# Mutating a nanobody against uridine kinase

The target was uridine kinase from Aquificota, an enzyme that phosphorylates uridine. The sequence used may represent one domain of the protein.

Target sequence: MLKNILSNNLNKKILIMPVGLSGSGKTTLYKEISGDFDIEYISFDSIRIEMFEKKTGKKVKNKEDYREAFRFVSENKIKLLPVAKEKLLKTDKKIVYIDNTNLKRKSRNKFLCVADDFLKIAIFFEPDLKKCINRQFTQNRDKTVPVSVLLEQYRMIEPPELGEFDIIIRKRLKDGENCCNNWSFKRSR

Starting nanobody (VHH): EVQLVESGGGVVQPGRSLRLSCAASGFTFIYRAMHWVRQAPGKGLEWIGNIWVGGGIKYNPSLKSLVTISRDDSTNTLYLQMNSLRAEDTAIYYCARRFGGGPPGIEELAYWGKGTLVTVSS

Predicted structure:
Amino acid sequence: MLKNILSNNLNKKILIMPVGLSGSGKTTLYKEISGDFDIEYISFDSIRIEMFEKKTGKKVKNKEDYREAFRFVSENKIKLLPVAKEKLLKTDKKIVYIDNTNLKRKSRNKFLCVADDFLKIAIFFEPDLKKCINRQFTQNRDKTVPVSVLLEQYRMIEPPELGEFDIIIRKRLKDGENCCNNWSFKRSR
Amino acid sequence: EVQLVESGGGVVQPGRSLRLSCAASGFTFIYRAMHWVRQAPGKGLEWIGNIWVGGGIKYNPSLKSLVTISRDDSTNTLYLQMNSLRAEDTAIYYCARRFGGGPPGIEELAYWGKGTLVTVSS
């Protein structure tokens, strides 16, 4: 479904914003499509790494290096949003994927307000709190997200709306075997 | 079943041009990036480049002045145009496709043709 929508709309610029809880598959979706589509990947995490490596000459290879990069950006008060917006506006690629938390309408609008000429697609990873919590206990002990953080994200999440986006694709959280049965889609008229 | 069939190889003189073709079947070609790879006698695999859905192209920097990749989605065909061929371009040329999505890398290419031999000699 998503690949078909992308390939049929490459006559325009496309902005993709995934919306969902941590661990819902936002980065995994990017990886699934980036092998076949030339995509400008934007995330605050990747920008932190880029700026740290550029300024210090060090490479980020592991979690400890990433923590150092995060601290570097924080201590030097480096503003990430202007960098992210510049990448969005200056890319020569047809597709931009914004891999941030994107939970709130205000956060999404920081990008959407400069993307009027884009086809705007939201990928809504429908929150399923029971499944997200269960996955923390069954999938991976080095999990990145405590249950308390998932609960807070669940309270914060504001579902995307057709007033914000031209297309909304819904994806339900699952065990990883039935992802293609979870797609539904709405289009602005 | 995925099938990739290369053609257009043969013996050519140095300085000449050659166009290779790769006929693809068994998958939805327009939704997949496609790759060219070569292997010179006694050497390892050398990635030549890829073409994404929609026609964007990335080349191996050491080869980009020598080659042009294109695709025709209406005939499910991938092309490699090679110009100003040299003896060191003698190789088996393969088209390939990744198994799934993810970062590019030759180790991620799972579907390969049988290859077509290009021999550049006087």
């Amino acid at each position: 479904m998503l690949k078909n929508i992308l390939s049929n709309n490459l006559n325009k610029k496309i902005l993709i914003m995934p919306v969902g809880l941590s661990g819902s598959g936002k980065t995994t979706l990017y990886k699934e499509i980036s092998g076949d589509f030339d995509i400008e990947y934007i995330s605050f995490d990747s920008i932190r790494i880029e700026m740290f490596e550029k300024k210090t000459g060090k490479k980020v290879k592991n979690k400890e290096d990433y923590r150092e990069a995060f601290r570097f950006v924080s201590e030097n008060k480096i503003k990430l949003l202007p960098v992210a917006k510049e990448k969005l506006l200056k890319t020569d690629k047809k597709i931009v994927y914004i891999d941030n938390t994107n939970l709130k309408r205000k956060s999404r609008n920081k990008f959407l307000c400069v993307a009027d000429d884009f086809l705007k697609i939201a990928i809504f990873f429908e929150p399923d709190l029971k499944k997200c919590i269960n996955r923390q206990f069954t999938q991976n002990r080095d999990k990145t997200v405590p249950v308390s953080v998932l609960l807070e994200q669940y309270r914060m999440i504001e579902p995307p709306e057709l007033g914000e986006f031209d297309i909304i694709i819904r994806k339900r959280l699952k065990d990883g075997e039935n992802c293609c049965n979870n797609w539904s889609f709405k289009r602005s008229r | 079943e995925v099938q990739l069939v290369e053609s257009g190889g043969g013996v050519v003189q140095p300085g000449r041009s050659l166009r290779l073709s790769c006929a693809a079947s068994g998958f939805t070609f327009i939704y997949r990036a496609m790759h060219w790879v070569r292997q010179a006698p006694g050497k390892g695999l050398e990635w030549i480049g890829n073409i994404w859905v929609g026609g964007g192209i990335k080349y191996n920097p050491s080869l980009k002045s020598l080659v042009t990749i294109s695709r025709d989605d209406s005939t499910n065909t991938l092309y490699l145009q090679m110009n100003s061929l040299r003896a060191e371009d003698t190789a088996i040329y393969y088209c390939a496709r990744r198994f799934g999505g993810g970062p590019p890398g030759i180790e991620e290419l799972a579907y390969w043709g049988k290859g077509t031999l290009v021999t550049v000699s006087s």

The site brought together two stretches of the target, each part helix and part loop. One supplied Lys3, Asn4, Ser7, Asn8 and Leu10, and the other ran from Ser34 through Gly35, Asp36 and Phe37 to Asp38. Numbering is sequential along each chain and follows no antibody scheme.

Of the nanobody's binding loops, CDR1 reached across both stretches, CDR2 lay mainly along target Asp36 to Asp38, and CDR3 met target Gly35 and Lys31. All structures and binding outcomes described here were computed, and none was measured. Each candidate was built on the running best, initially the starting nanobody, and compared with it.

1. Leucine in place of Val53, in CDR2, gave a large predicted loss. The valine had rested against target Ser7, Asp36 and Phe37 while its backbone hydrogen-bonded to that of Asp36. With leucine, the model could not place the nanobody reliably. Both side chains are hydrophobic, so the likely difficulty was shape: a longer residue may not fit where the backbones come so close. Val53 stayed.

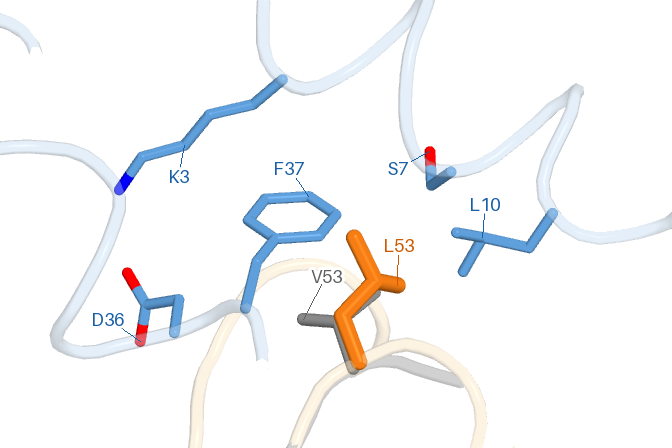
Leucine (orange, new) in place of Val53 (gray, old), overlaid on the earlier pose, with target Lys3, Ser7, Leu10, Asp36 and Phe37 in blue. Throughout, dashed lines are the polar contacts of just the one model drawn; some don't hold up in repeat predictions, and the text doesn't count them.

2. This candidate carried lysine in place of Arg32 and valine in place of Ala33, both in CDR1, and computed binding went down sharply. Arg32 had formed a salt bridge with target Asp36, while Ala33 had touched the same aspartate and hydrogen-bonded to it through the alanine's backbone. No dependable complex emerged. Lysine keeps the positive charge and valine adds bulk, which suggested crowding at position 33, but the effects could not be separated. Neither mutation was kept.

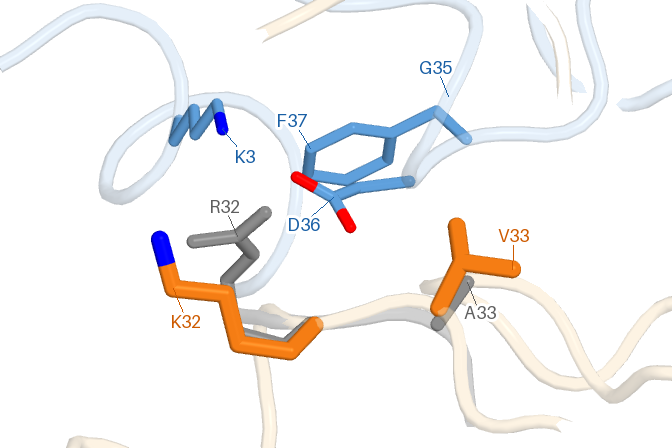
Lysine in place of Arg32 and valine in place of Ala33, overlaid on the earlier pose beside target Lys3, Gly35, Asp36 and Phe37.

3. With phenylalanine in place of Trp52, in CDR2, the nanobody was predicted to bind more tightly. Tryptophan had lain against target Asp36, Phe37 and Asp38. Phenylalanine preserved those contacts and also reached Gly35, perhaps because the smaller ring settled more closely along this stretch. The candidate became the running best.

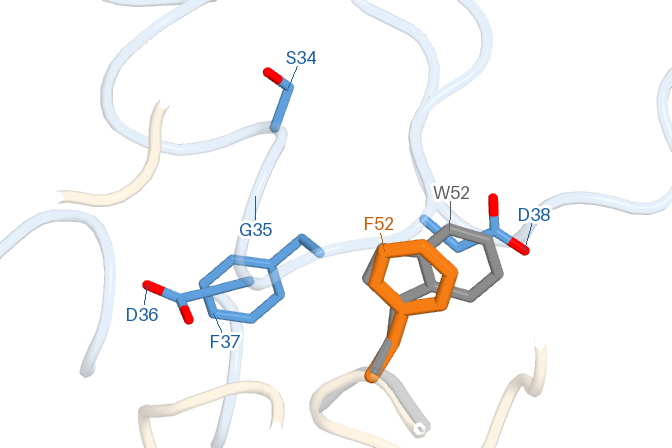
Phenylalanine in place of Trp52, with target Ser34 through Asp38.

4. Histidine in place of Ala33, together with asparagine in place of Val53, had a strongly negative predicted effect. The original residues, from CDR1 and CDR2, had each held target Asp36 by a backbone hydrogen bond and close packing. The model found no convincing arrangement for the candidate. Bulk at position 33, polarity at position 53, or both could have been responsible, and the pair was dropped.

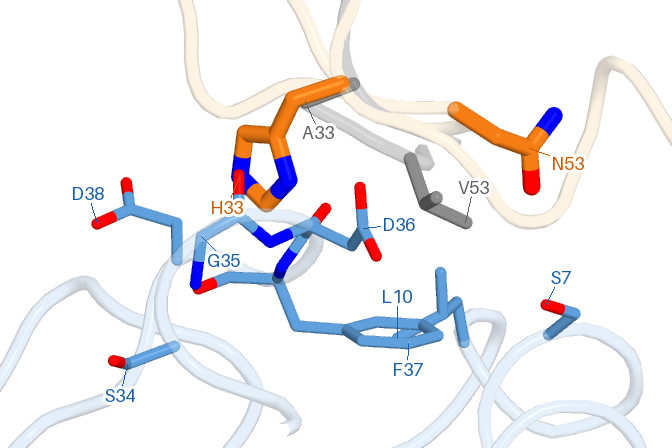
Histidine in place of Ala33 and asparagine in place of Val53, overlaid on the earlier pose with target Ser7, Leu10 and Ser34 through Asp38.

5. Asparagine in place of Ala33 made the nanobody far less likely to bind, by the model. Its position on the target became uncertain, leaving no new contacts to interpret. An amide can in principle donate a hydrogen bond to an aspartate, but the alanine's backbone already bonded to target Asp36, and there was probably little room for more than a methyl group. Alanine was retained.

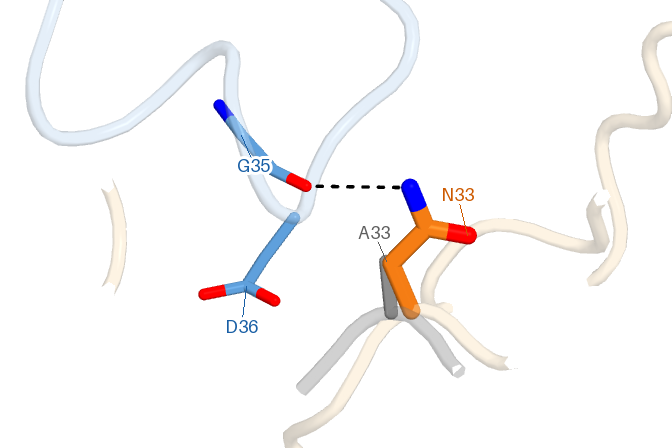
Asparagine in place of Ala33, near target Gly35 and Asp36.

6. Leucine in place of Gly54, in CDR2, sent computed binding steeply down. The glycine had only grazed target Leu10, and the candidate could not be docked with confidence. So faint a contact did not explain the result. Glycine may have allowed a loop shape that leucine resists, or the new side chain may have lacked space. Gly54 remained.

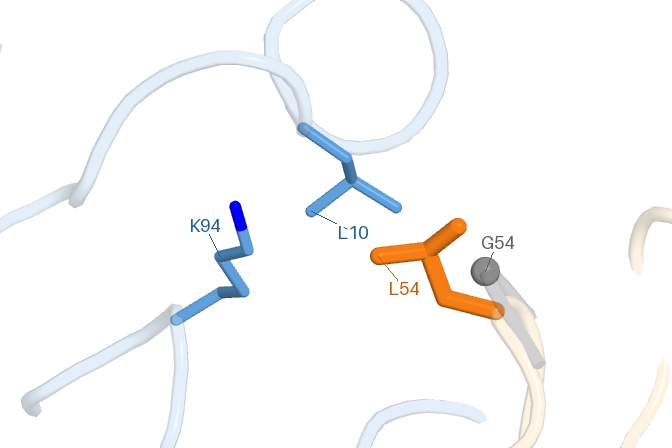
Leucine in place of Gly54, with target Leu10 and Lys94.

7. Arginine in place of Ile30 and leucine in place of Tyr31, both in CDR1, brought a predicted gain. Isoleucine had scarcely reached target Ser7, whereas arginine hydrogen-bonded to Asn4 and Ser7. Tyrosine had leaned on Asn4 and Ser7, and leucine kept the contact with Asn4. A long hydrogen-bond donor plausibly suited this polar helix face, although the gain could be assigned only to the pair. Both mutations entered the running best.

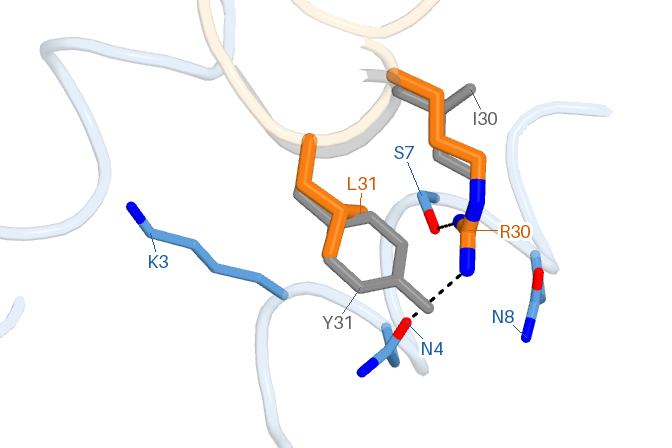
Arginine in place of Ile30 and leucine in place of Tyr31, facing target Lys3, Asn4, Ser7 and Asn8.

8. The candidate with threonine in place of Val53 was predicted to bind more weakly. Threonine resembles valine, with a hydroxyl replacing a methyl group. It kept the backbone pairing with target Asp36, added a hydrogen bond to that residue's backbone, and still touched Phe37, but it lost valine's packing against Ser7 and Asp36. The nonpolar fit was apparently worth more than the added bond, and valine was kept.

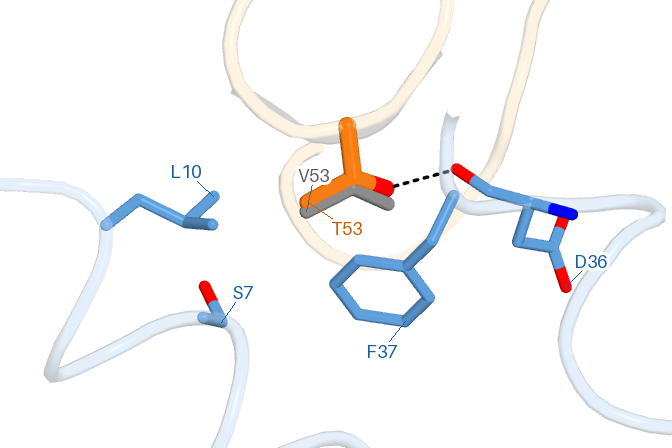
Threonine in place of Val53, among target Ser7, Leu10, Asp36 and Phe37.

9. Histidine in place of Ala33, this time alone, produced a large predicted loss. Where alanine had nestled against target Asp36, the ring left the model without a trustworthy complex. Because Val53 was intact, histidine was enough to cause the loss in this background, probably through its size. The running best was unchanged.

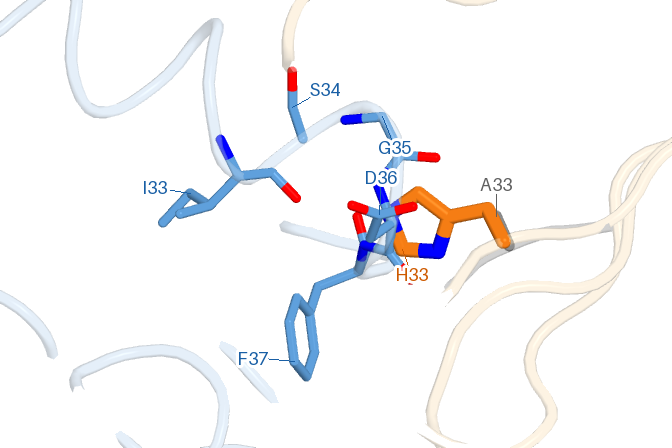
Histidine in place of Ala33, overlaid on the earlier pose with target Ile33 through Phe37.

10. For histidine in place of Leu31, the predicted effect was negative. Leucine had sat against target Asn4, while histidine met Ser7 instead. The binder's Arg30 also lost its hydrogen bonds to Asn4 and Ser7, and its Gly102 lost a backbone hydrogen bond to target Lys31. Position 31 therefore seemed to matter partly through how it let other residues sit. Leucine stayed.

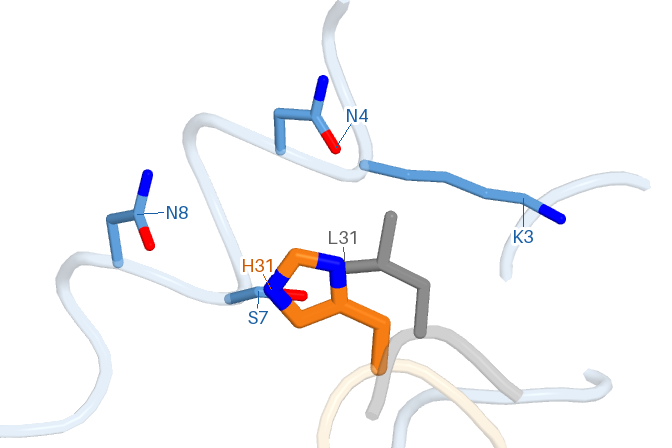
Histidine in place of Leu31, beside target Lys3, Asn4, Ser7 and Asn8.

11. With glycine in place of Glu108, in CDR3, computed binding went up. Neither residue made a lasting contact with the target, and the backbone hydrogen bond between binder Gly102 and target Lys31 disappeared, so the contacts did not account for the gain. Less negative charge on a binder facing an acidic site, or a more flexible loop, might have helped. Gly108 was carried forward.

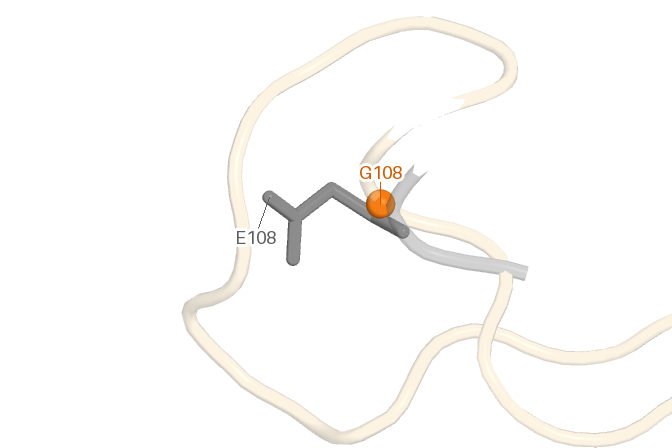
Glycine in place of Glu108, with no target residue near enough to be drawn.

12. Lysine in place of Ala33 was predicted to make binding much weaker. It retained the backbone hydrogen bond to target Asp36 and touched Gly35 as well as Asp36, but the binder's Phe52 lost its contact with that aspartate. Despite the opposite charges, no salt bridge appeared between the lysine and Asp36. The long side chain seemed instead to intrude on the packing of CDR2, and it was not kept.

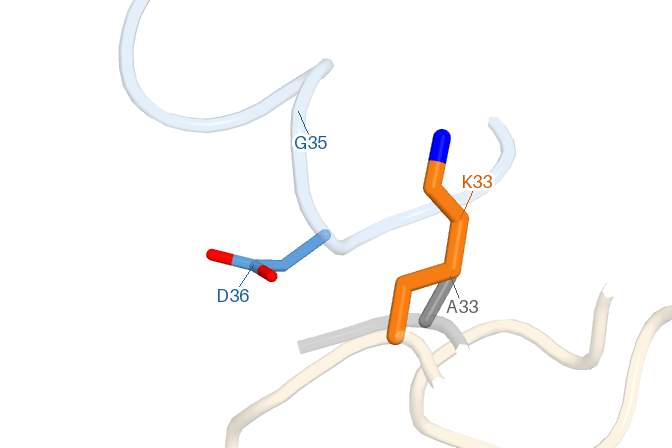
Lysine in place of Ala33, next to target Gly35 and Asp36.

13. Tyrosine in place of Arg32 and leucine in place of Met34, both in CDR1, left computed binding about the same. Arginine had paired with target Asp36 but also lay near the positive charge of Lys3. Tyrosine rested against Asp36, and the backbone of binder Leu31 gained a hydrogen bond to Lys3. Binder position 34 had no persistent target contact in either form. The new contacts and relief from repulsion may have offset the lost salt bridge. The running best kept Arg32 and Met34.

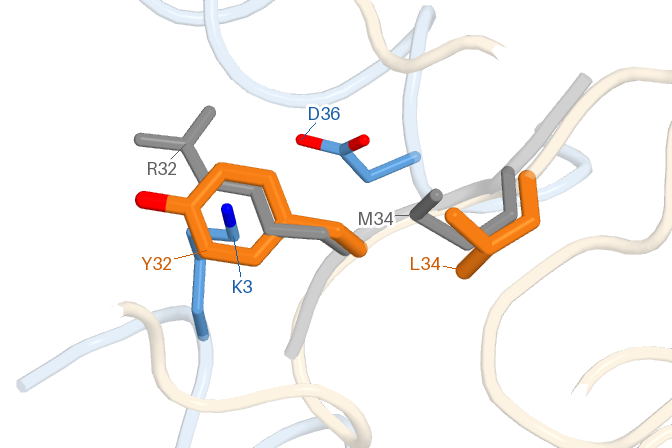
Tyrosine in place of Arg32 and leucine in place of Met34, with target Lys3 and Asp36.

14. A candidate with leucine in place of Arg30 and glutamine in place of Leu31 was less likely to bind, by the model. Position 30 gave up its hydrogen bonds to target Asn4 and Ser7 and no longer engaged the target consistently. Glutamine hydrogen-bonded to Asn4 but lacked the packing that Leu31 had by then made against Lys3 and Asn4. Either change could have caused the loss, and both were discarded.

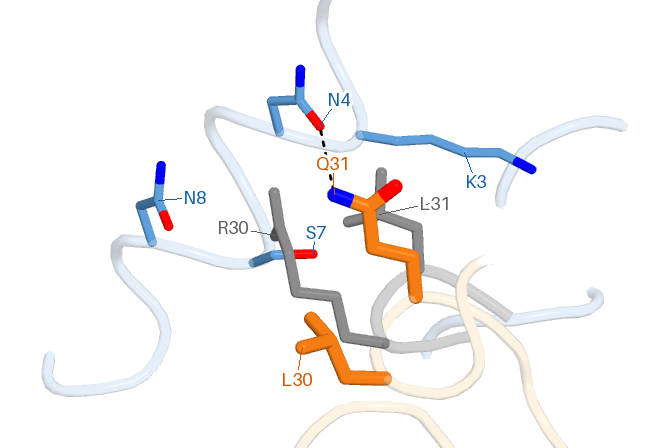
Leucine in place of Arg30 and glutamine in place of Leu31, opposite target Lys3, Asn4, Ser7 and Asn8.

15. Serine in place of Gly56, in CDR2, had a positive predicted effect. Glycine had made no stable contact, while serine touched target Asp38 and hydrogen-bonded to it. A small hydroxyl side chain is a good partner for a carboxylate, and it probably extended the interface without crowding it. Ser56 joined the running best.

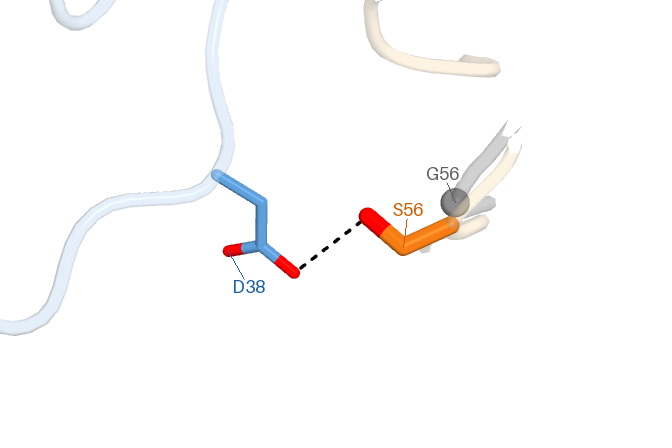
Serine in place of Gly56, beside target Asp38.

16. Glutamate in place of Ala33 resulted in a large predicted loss. Like lysine, it kept the backbone hydrogen bond to target Asp36 and touched Gly35 and Asp36, while binder Phe52 lost its contact with Asp36. Repulsion between the acids may have contributed, but the same pattern with either charge pointed to size as the shared problem. Ala33 stayed.

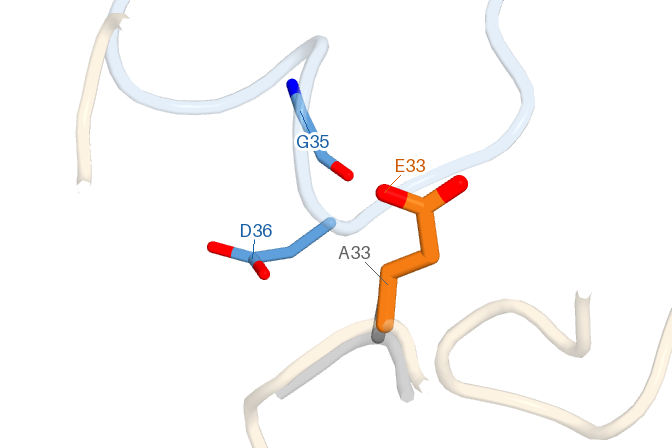
Glutamate in place of Ala33, with target Gly35 and Asp36.

The best design overall was candidate 15, which differed from the start by carrying Arg30, Leu31, Phe52, Ser56 and Gly108. It was predicted to bind far more tightly than the starting nanobody, and its interface was modelled with confidence.

Final sequence: EVQLVESGGGVVQPGRSLRLSCAASGFTFRLRAMHWVRQAPGKGLEWIGNIFVGGSIKYNPSLKSLVTISRDDSTNTLYLQMNSLRAEDTAIYYCARRFGGGPPGIEGLAYWGKGTLVTVSS

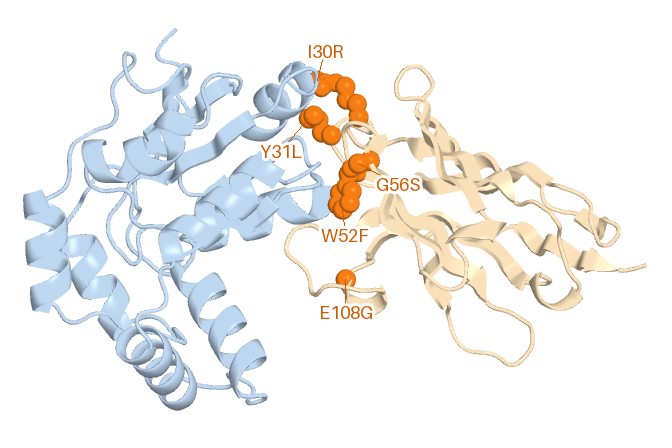
The whole final complex, with the target in pale blue, the nanobody in pale orange and the side chains that differ from the start as orange spheres.

For this target, the predictions favored a binder that closed tightly around Asp36. Binder Ala33 and Val53 supplied backbone hydrogen bonds and compact nonpolar side chains, Phe52 laid a modest aromatic ring along target Asp36 to Asp38, and Arg98 rested on target Gly35. Binder Arg32 added a salt bridge, though tyrosine did about as well when paired with Leu34. Around this core, the model preferred hydrogen-bond donors: a small one at position 56 for target Asp38, and a long one at position 30 for target Asn4, accompanied by leucine at 31 against target Lys3 and Asn4. It also favored glycine over glutamate at 108, for reasons the contacts left unclear.

The predictions argued most consistently against anything larger than alanine at binder position 33, whatever its charge. They also disfavored a longer or more polar residue at 53, leucine at 54, and mutations at 30 and 31 that gave up the arginine's hydrogen bonding to the target helix.